# A minibinder against a Chryseobacterium DUF6705 protein

The target is a DUF6705 family protein from an unclassified Chryseobacterium, and the sequence used here may be a single domain of it.

Target sequence: MKKVLLIMIIALSNLYHAQTQIASIEFVAKCVVDKSYCLEDYNYVKDVNHLLDKYTGTWKGTLNGKNYEFSFVKKEKFESEYSNIKWDMLIGRVRITNQSGVVEYDDFNKSDNDANWGTNFQGDLKTYLMTFSGNKVGCNDTGYLYLSEPSPSNKMKIDFYQIADIVSKDCSNFQTTIPVNKIIYLTKQ

The site spans exposed strands and the loops and short helices around them, mixing aromatic and aliphatic side chains with lysines and open backbone groups. The 63-residue minibinder meets it mainly through its fourth and fifth strands.

Starting binder: MVEVPRVKIEPRDDYYVVVYEDEHGDPSKFEVDADRAILMLGDYILRLRRYEDGSFTFELTEA

Folding the sequences together gives this model.
């Protein structure tokens, strides 16, 4: 009787902890700027109001003679091996083609785990941030993509900012896969 | 895989996967391929160094 009761108590406790506790994407975004909006004990950050949907799809643009094709796919309840919290997020991929029609970069074949992950909205809920890591050449090619809120005419701006400094190698002539601090103007396809 | 609060560092053949989990549990994945690197991760600074034998060290401090 005591062992059965203990097992039932443990099982009920596990069921309680397994309950889905949902935070909205907008509440998490507000927590960054106002700690009174911070929720605790959630295990799923959900796009309750479909804020991500307008960013999805295939988007094309040009910059300095190169053609950029971005793919953003919404993934619900995305689980990484690095976190116990599930997230609704975009997964991003990019193909870059030069003026001669040669593909210079293409991560379209990467799995969701290895591709570019969405992270969060800025507090105004208009700019969406994603990570991007490009070529592995010993120089900083990793950072954030900033996706501006798409217009009603299906236009979007994207920029890249590095987050790492290289301290052991001369990278003064290195050019990132996506140009740093340069706006790429995209049209949804 | 090496873990400290908020950061996981996973070695690959020729780079490191660095995953930063912010105070809300939002994971950000970066791939770092330099022998030394300094990453700005929210309110933290991660200093990463790899050695010729494939081992690495790191330091995580508040900015």
């Amino acid at each position: 009787m005591k062992k059965v009761l203990l097992i039932m108590i443990i099982a009920l406790s596990n069921l309680y902890h397994a309950q889905t506790q949902i935070a909205s994407i907008e509440f998490v975004a507000k927590c960054v700027v106002d700690k009174s909006y911070c929720l605790e004990d959630y295990n799923y950050v959900k796009d309750v109001n479909h804020l991500l949907d307008k960013y999805t799809g295939t988007w094309k643009g040009t910059l300095n003679g190169k053609n950029y094709e971005f793919s953003f796919v919404k993934k619900e309840k995305f689980e990484s091996e690095y976190s116990n919290i599930k997230w609704d997020m975009l997964i991003g991929r990019v193909r870059i083609t030069n003026q001669s029609g040669v593909v210079e970069y293409d991560d379209f074949n990467k799995s969701d785990n290895d591709a570019n992950w969405g992270t969060n909205f800025q507090g105004d809920l208009k700019t969406y941030l994603m990570t991007f890591s490009g070529n592995k050449v010993g120089c900083n090619d990793t950072g954030y993509l900033y996706l501006s809120e798409p217009s009603p005419s299906n236009k979007m701006k994207i920029d890249f900012y590095q987050i790492a400094d290289i301290v052991s190698k001369d990278c003064s002539n290195f050019q990132t896969t996506i140009p740093v601090n340069k706006i790429i103007y995209l049209t949804k396809q | 895989m090496v873990e400290v609060p908020r950061v996981k560092i996973e070695p690959r053949d020729d780079y490191y996967v660095v995953v930063y989990e912010d105070e809300h549990g939002d994971p950000s994945k970066f791939e770092v391929d330099a022998d030394r690197a300094i990453l700005m991760l929210g309110d933290y600074i991660l200093r990463l160094r790899r050695y010729e034998d494939g081992s690495f060290t790191f330091e995580l401090t508040e900015a």

All structures and outcomes here are computed, from predicted complexes judged at the interface, and none is measured. Every change is in the binder. Each mutant is built on and compared with the best design so far, called the reference, which at first is the starting binder.

## Strand 4 and the aromatic surface

The first mutant is P27M/S28M. Binder P27 rests against target S83, W87 and W117, while its neighbor S28 only grazes target T119, T131 and Y144. Engineered into the reference, the pair is predicted to loosen binding greatly. The mutant has no reliable placement on the target, so its contacts cannot be read. Two long, flexible side chains may fit poorly where compact ones sat, but their effects cannot be separated.

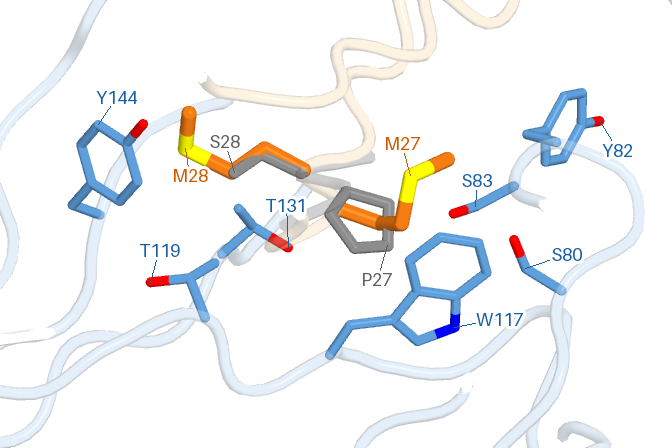
P27M/S28M is laid onto the earlier pose near target S83, W117, T131 and Y144, with old side chains gray, new ones orange and target residues blue. Only one of the repeated predictions is pictured each time, with dashes for its possible hydrogen bonds; only those that persist from model to model count as bonds in the text.

M1L/G25I alters binder M1, which touches target Y82, and G25, whose backbone hydrogen-bonds to target W87 at the start of strand 4. Under these changes, the modelled interface becomes much weaker, and its geometry is uncertain. Glycine allows backbone angles that a branched residue resists, which makes G25I a plausible cause, although it is not tested alone.

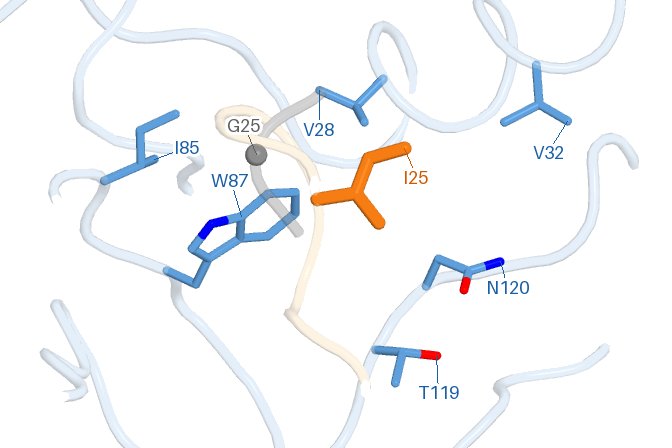
G25I is overlaid on the earlier pose, with target V28, V32, I85 and W87 around it.

P27I replaces only the proline lying against target S83, W87 and W117. Seemingly, this mutant's predicted affinity is far lower than that of the reference. Again no trustworthy complex emerges. Isoleucine is a reasonable chemical partner for tryptophans, so the trouble may be a loss of backbone restraint that this version of the binder depends on.

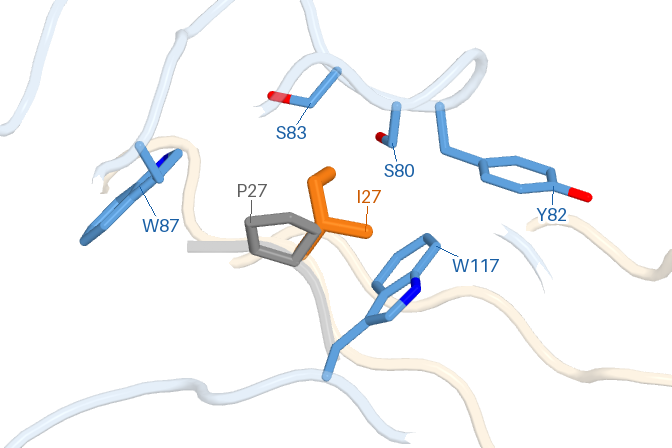
P27I is superposed on the earlier pose beside target S83, W87 and W117.

F30I shrinks the binder ring that lies across target T131, G143, Y144 and I163. For this mutant, predicted binding deteriorates sharply, and the binder finds no dependable position. A flat ring can lie close over a glycine and reach the side chains around it, which a short, branched residue probably cannot do.

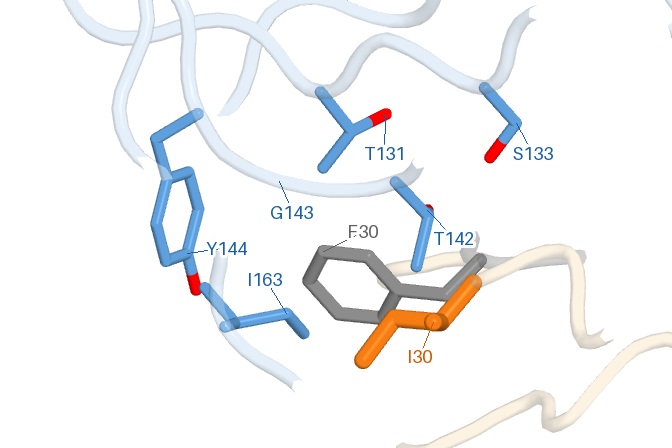
F30I is shown in the earlier pose among target T131, G143, Y144 and I163.

## The strand edge and the helical rim

I38V removes a methylene from strand 5, where binder I38 pairs its backbone with target D165 and leans on target V167. Introduced into the reference, the change tightens predicted binding. V38 keeps the backbone hydrogen bond and gives up the side-chain contact with V167. Valine suits a strand well, but the contacts do not explain the gain. This mutant becomes the reference.

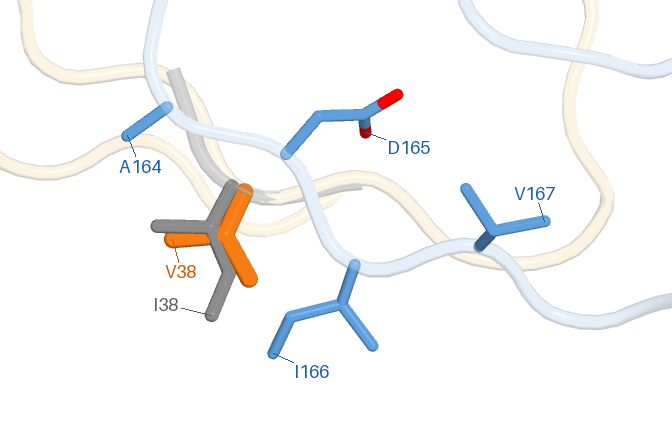
I38V is shown alongside target A164, D165, I166 and V167.

H24Y lies in the loop before strand 4. Binder H24 touches target V28 and C31, and its backbone hydrogen-bonds to target Y42. Under H24Y, the interface is expected to become stronger. Y24 keeps the backbone bond and the C31 contact, trades V28 for V32, and adds a hydrogen bond to target K35. The longer ring probably covers the helix better while bringing its hydroxyl to the lysine. Although binder R36 loses contact with target S168, H24Y joins I38V in the reference.

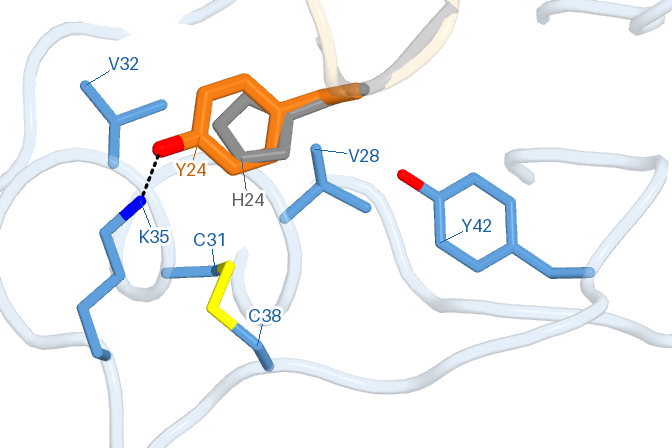
H24Y faces target V28, C31, V32, K35 and Y42.

D26I replaces a binder carboxylate that sits against target W87 and T119. Seemingly, the computed affinity is about the same as that of the reference. I26 retains both neighbors and also reaches target V28 and N120, while binder E21 lies less closely against target S83. A hydrophobic residue looks suited to this spot, yet the added contacts bring no clear benefit, and the change is not kept.

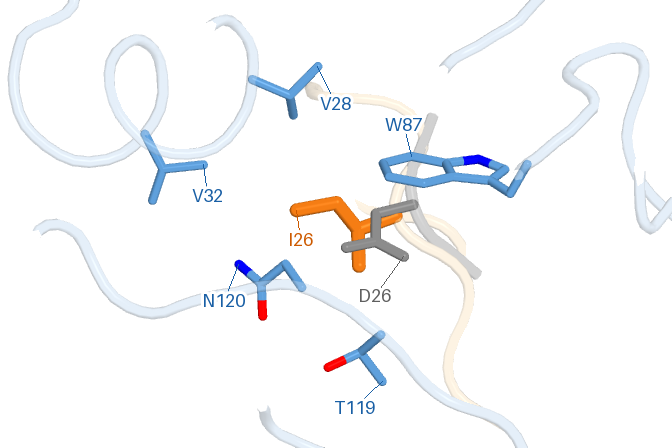
D26I is shown with target V28, W87, T119 and N120.

## Charged residues on the flanks

E21L/E31K removes two binder glutamates. E21 hydrogen-bonds to target S83; E31 touches target S133, bonds to it through the backbone, and forms a salt bridge with target K136. For this mutant, modelled binding deteriorates severely. L21 still touches S83 but cannot hydrogen-bond to it. K31 keeps its S133 contacts and bonds to the backbone of target G134, but the salt bridge disappears, along with the contact between binder Y15 and K136. A positive charge near target K110 and K136 is probably unfavorable, though E21L may share the cost.

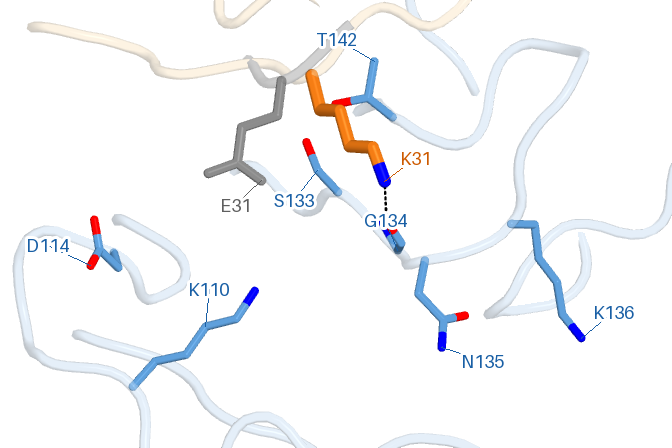
E31K is shown near target K110, S133, G134 and K136.

E10L/L39W alters opposite flanks. Binder E10 hydrogen-bonds to target Y82 while sitting near the like charge of target E81, and binder L39 touches target A164. Built into the reference, the pair is predicted to loosen binding greatly. L10 removes the charge clash but exchanges the hydrogen bond for a nonpolar contact with Y82. W39 meets target I163 and D165 instead of A164, and binder A34 loses target I166. The bulky indole may disturb the strand edge, but either change could be responsible.

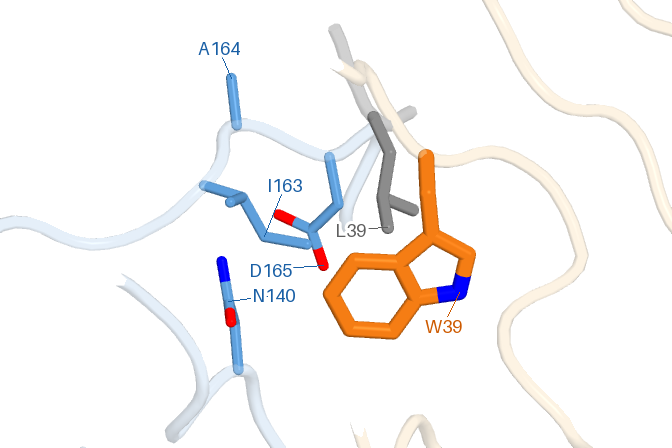
L39W is shown beside target I163, A164 and D165.

## The central strand and the adjoining edge

D26I/P27I combines two changes already seen separately. In the reference, binder D26 touches target W87 and T119, and P27 touches target W87 and W117. Under the pair, the predicted interface becomes stronger. I26 spans target V28, W87, T119 and N120, and I27 lies against S83 and W117. Binder S28 gains a hydrogen bond to target Y144, and Y24 settles against target K35 and C38.

The adjacent isoleucines may favor an extended strand while covering the tryptophans. Since D26I alone is neutral on this same reference, the gain appears to need P27I. Its earlier failure came without D26I, H24Y or I38V, so any of these could supply the context it needs. Both changes enter the reference.

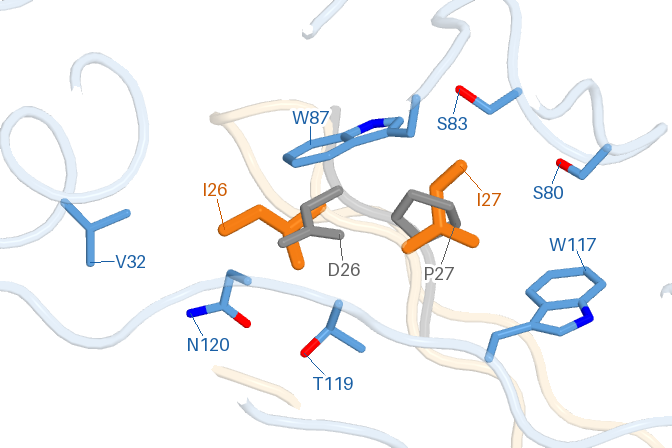
D26I/P27I is shown against target S83, W87, W117, T119 and N120.

E31Y replaces the binder glutamate that contacts target S133 and forms the salt bridge with K136. Seemingly, this mutant's predicted affinity is lower than that of the reference. Y31 keeps the S133 contacts but loses the bridge, and binder Y15 and D33 also lose touch with K136. The carboxylate probably helps hold that lysine where its other binder neighbors can reach it.

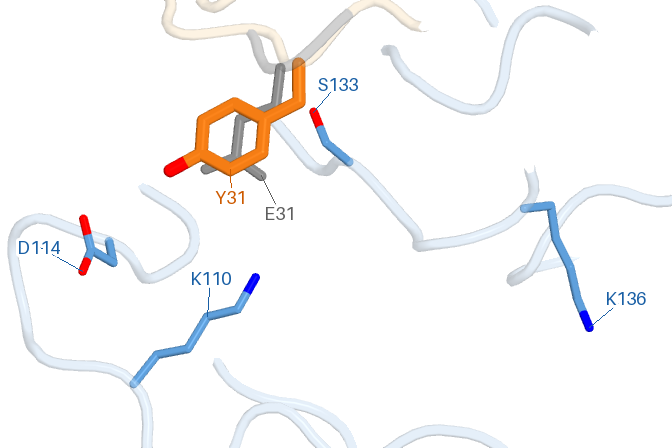
E31Y is shown with target K110, D114, S133 and K136.

M40L sits on strand 5, where binder M40 forms a backbone hydrogen bond with target I163. For this mutant, predicted binding persists essentially unchanged. L40 makes the same bond, and neither side chain contacts the target, which likely explains the tolerance. The reference keeps M40.

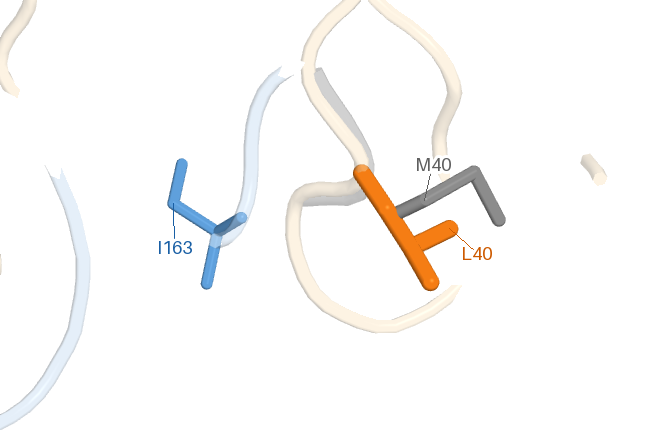
M40L is shown next to target I163.

F30I/E31Y changes both the binder ring over target T131, G143, Y144 and I163 and the glutamate paired with target K136. Engineered into the reference, the pair greatly loosens modelled binding. I30 touches T131, T142 and I163 but misses G143 and Y144. Y31 bonds to the backbone of target D114, with no salt bridge. The drop exceeds that of E31Y alone, consistent with a separate cost for losing the phenylalanine.

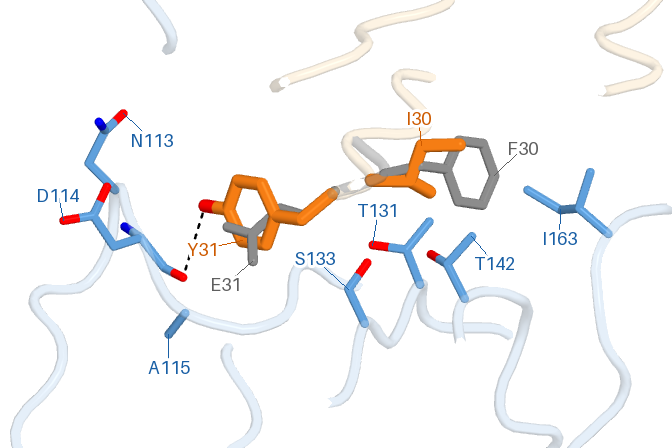
F30I/E31Y is shown among target D114, T131, S133, T142 and I163.

K29P falls in the middle of strand 4. Binder K29 lies along target W117, hydrogen-bonds to the backbone of target A115, and uses its own backbone to bond to target T131. Under K29P, the computed interface becomes far weaker. P29 holds no lasting contact, the binder shifts, and distant contacts with target Y82, S83 and K35 are lost. Proline lacks both a backbone NH and lysine's reach, so it probably disrupts the strand's alignment as well as the side-chain contacts.

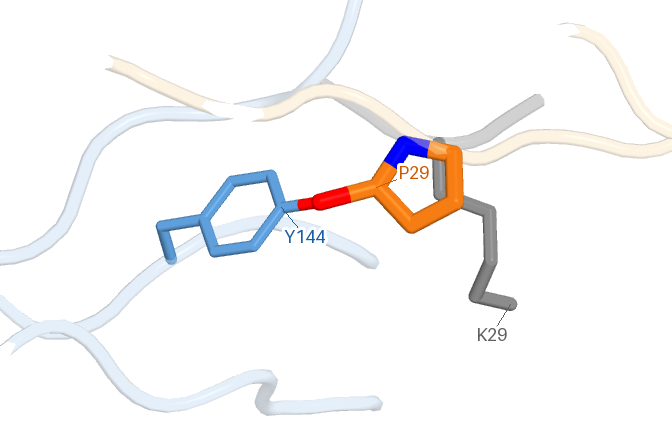
K29P is shown near target Y144, with the old binder laid onto the new pose.

I26L/F30N alters binder I26, which touches target V28, W87, T119 and N120, and F30, which covers target T131, G143, Y144 and I163. Seemingly, the affinity of this mutant is far below that of the reference in the prediction. L26 retains only W87 and N120. N30 hydrogen-bonds to target T142 and touches I163, but leaves T131, G143 and Y144. As with F30I, losing the ring is a likely cause, although the contribution of I26L is unresolved.

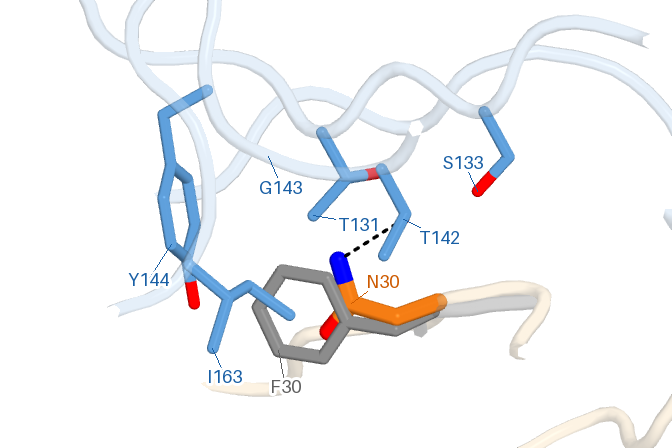
F30N is shown with target T131, T142, G143, Y144 and I163.

I27E puts a charge where binder I27 rests against target S83 and W117. For this mutant, binding is predicted to deteriorate drastically, and no credible arrangement of the complex is found. Shielding a carboxylate from water beside the tryptophans, with no evident positive partner, is probably costly.

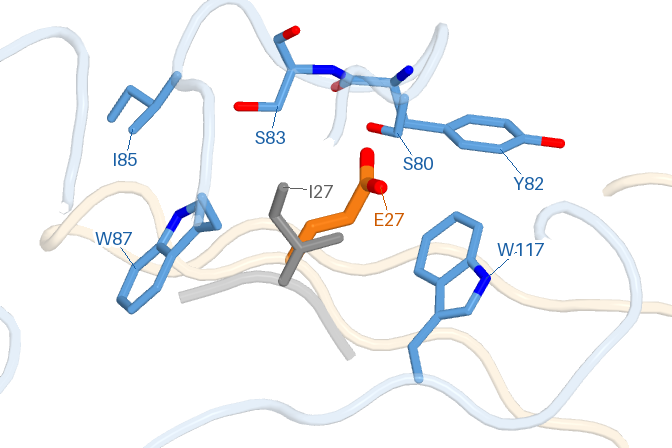
I27E is overlaid on the earlier pose near target S83, W87 and W117.

E31Y/D33L removes the binder's salt bridge to target K136 together with D33, which touches target K136 and G138 and hydrogen-bonds to the backbone of V137 and G138. Placed in the reference, the pair loosens predicted binding. Y31 touches target D114 and S133, and L33 meets target N135 and V137 without the hydrogen bonds. Aspartate seems the better chemical match for this loop, but E31Y alone also weakens the prediction, so no separate cost of D33L is established.

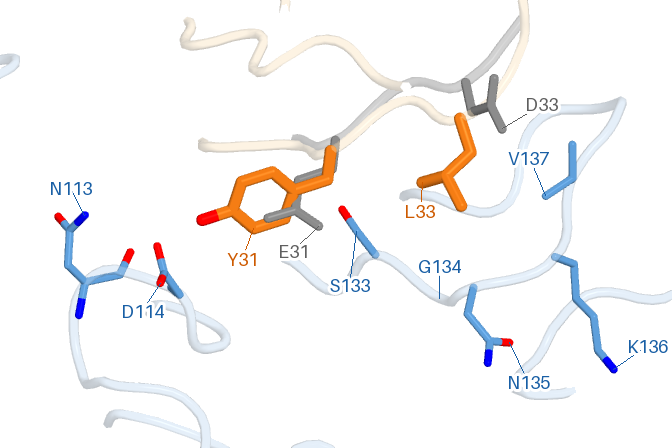
E31Y/D33L is shown beside target D114, S133, N135, K136 and V137.

V38F enlarges binder V38, whose only contact is its backbone bond to target D165. Under V38F, the modelled interface becomes neither clearly stronger nor weaker. F38 keeps the bond and reaches target V167, and binder E31 gains a salt bridge to target K110. As with the original isoleucine, touching V167 gives no evident advantage over valine, and the reference keeps V38.

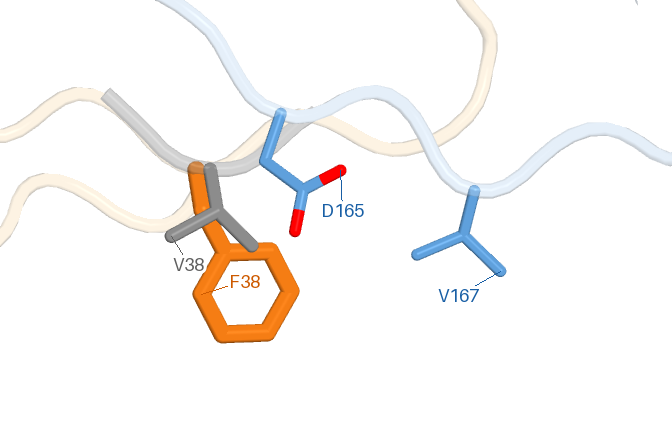
V38F is shown alongside target D165 and V167.

## The assembled interface

The best design overall carries H24Y/D26I/P27I/I38V. It is predicted to bind far better than the starting binder, and its interface is modelled with confidence.

Final binder: MVEVPRVKIEPRDDYYVVVYEDEYGIISKFEVDADRAVLMLGDYILRLRRYEDGSFTFELTEA

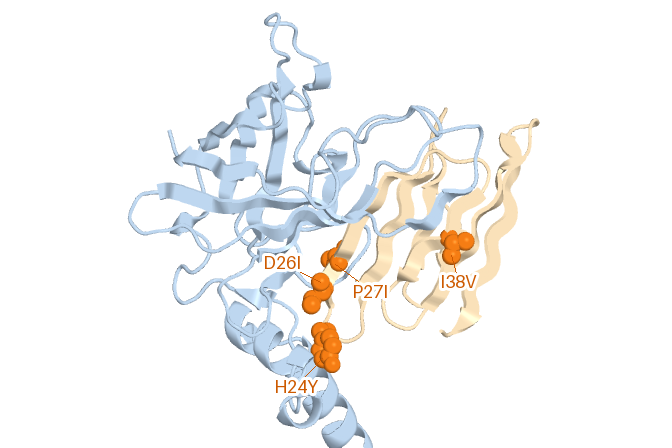
The whole final complex shows the target in pale blue and the binder in pale orange, with side chains that differ from the start as orange spheres.

The predictions favor a binder whose strand 4 carries the interface with its backbone bonds to target W87, T131 and S133 intact. Along that strand, they favor isoleucines at binder positions 26 and 27 against the target's tryptophans, lysine at 29 along W117, phenylalanine at 30 over G143 and Y144, and glutamate at 31 beside K136. Just before the strand, tyrosine at 24 suits the target helix bearing C31, V32 and K35. Binder G25 and D33 are reasonable to retain, though neither is tested alone.

Strand 5 appears to work mainly through backbone pairing with target I163, D165 and V167. Valine or phenylalanine serves at binder position 38, and methionine or leucine at 40.

The predictions disfavor a negative charge at binder position 27, proline at 29, a smaller nonaromatic residue at 30, and loss of the acid at 31. Isoleucine at 27 is favored only in the company of the other retained changes, and extra contacts alone do not reliably signal stronger predicted binding.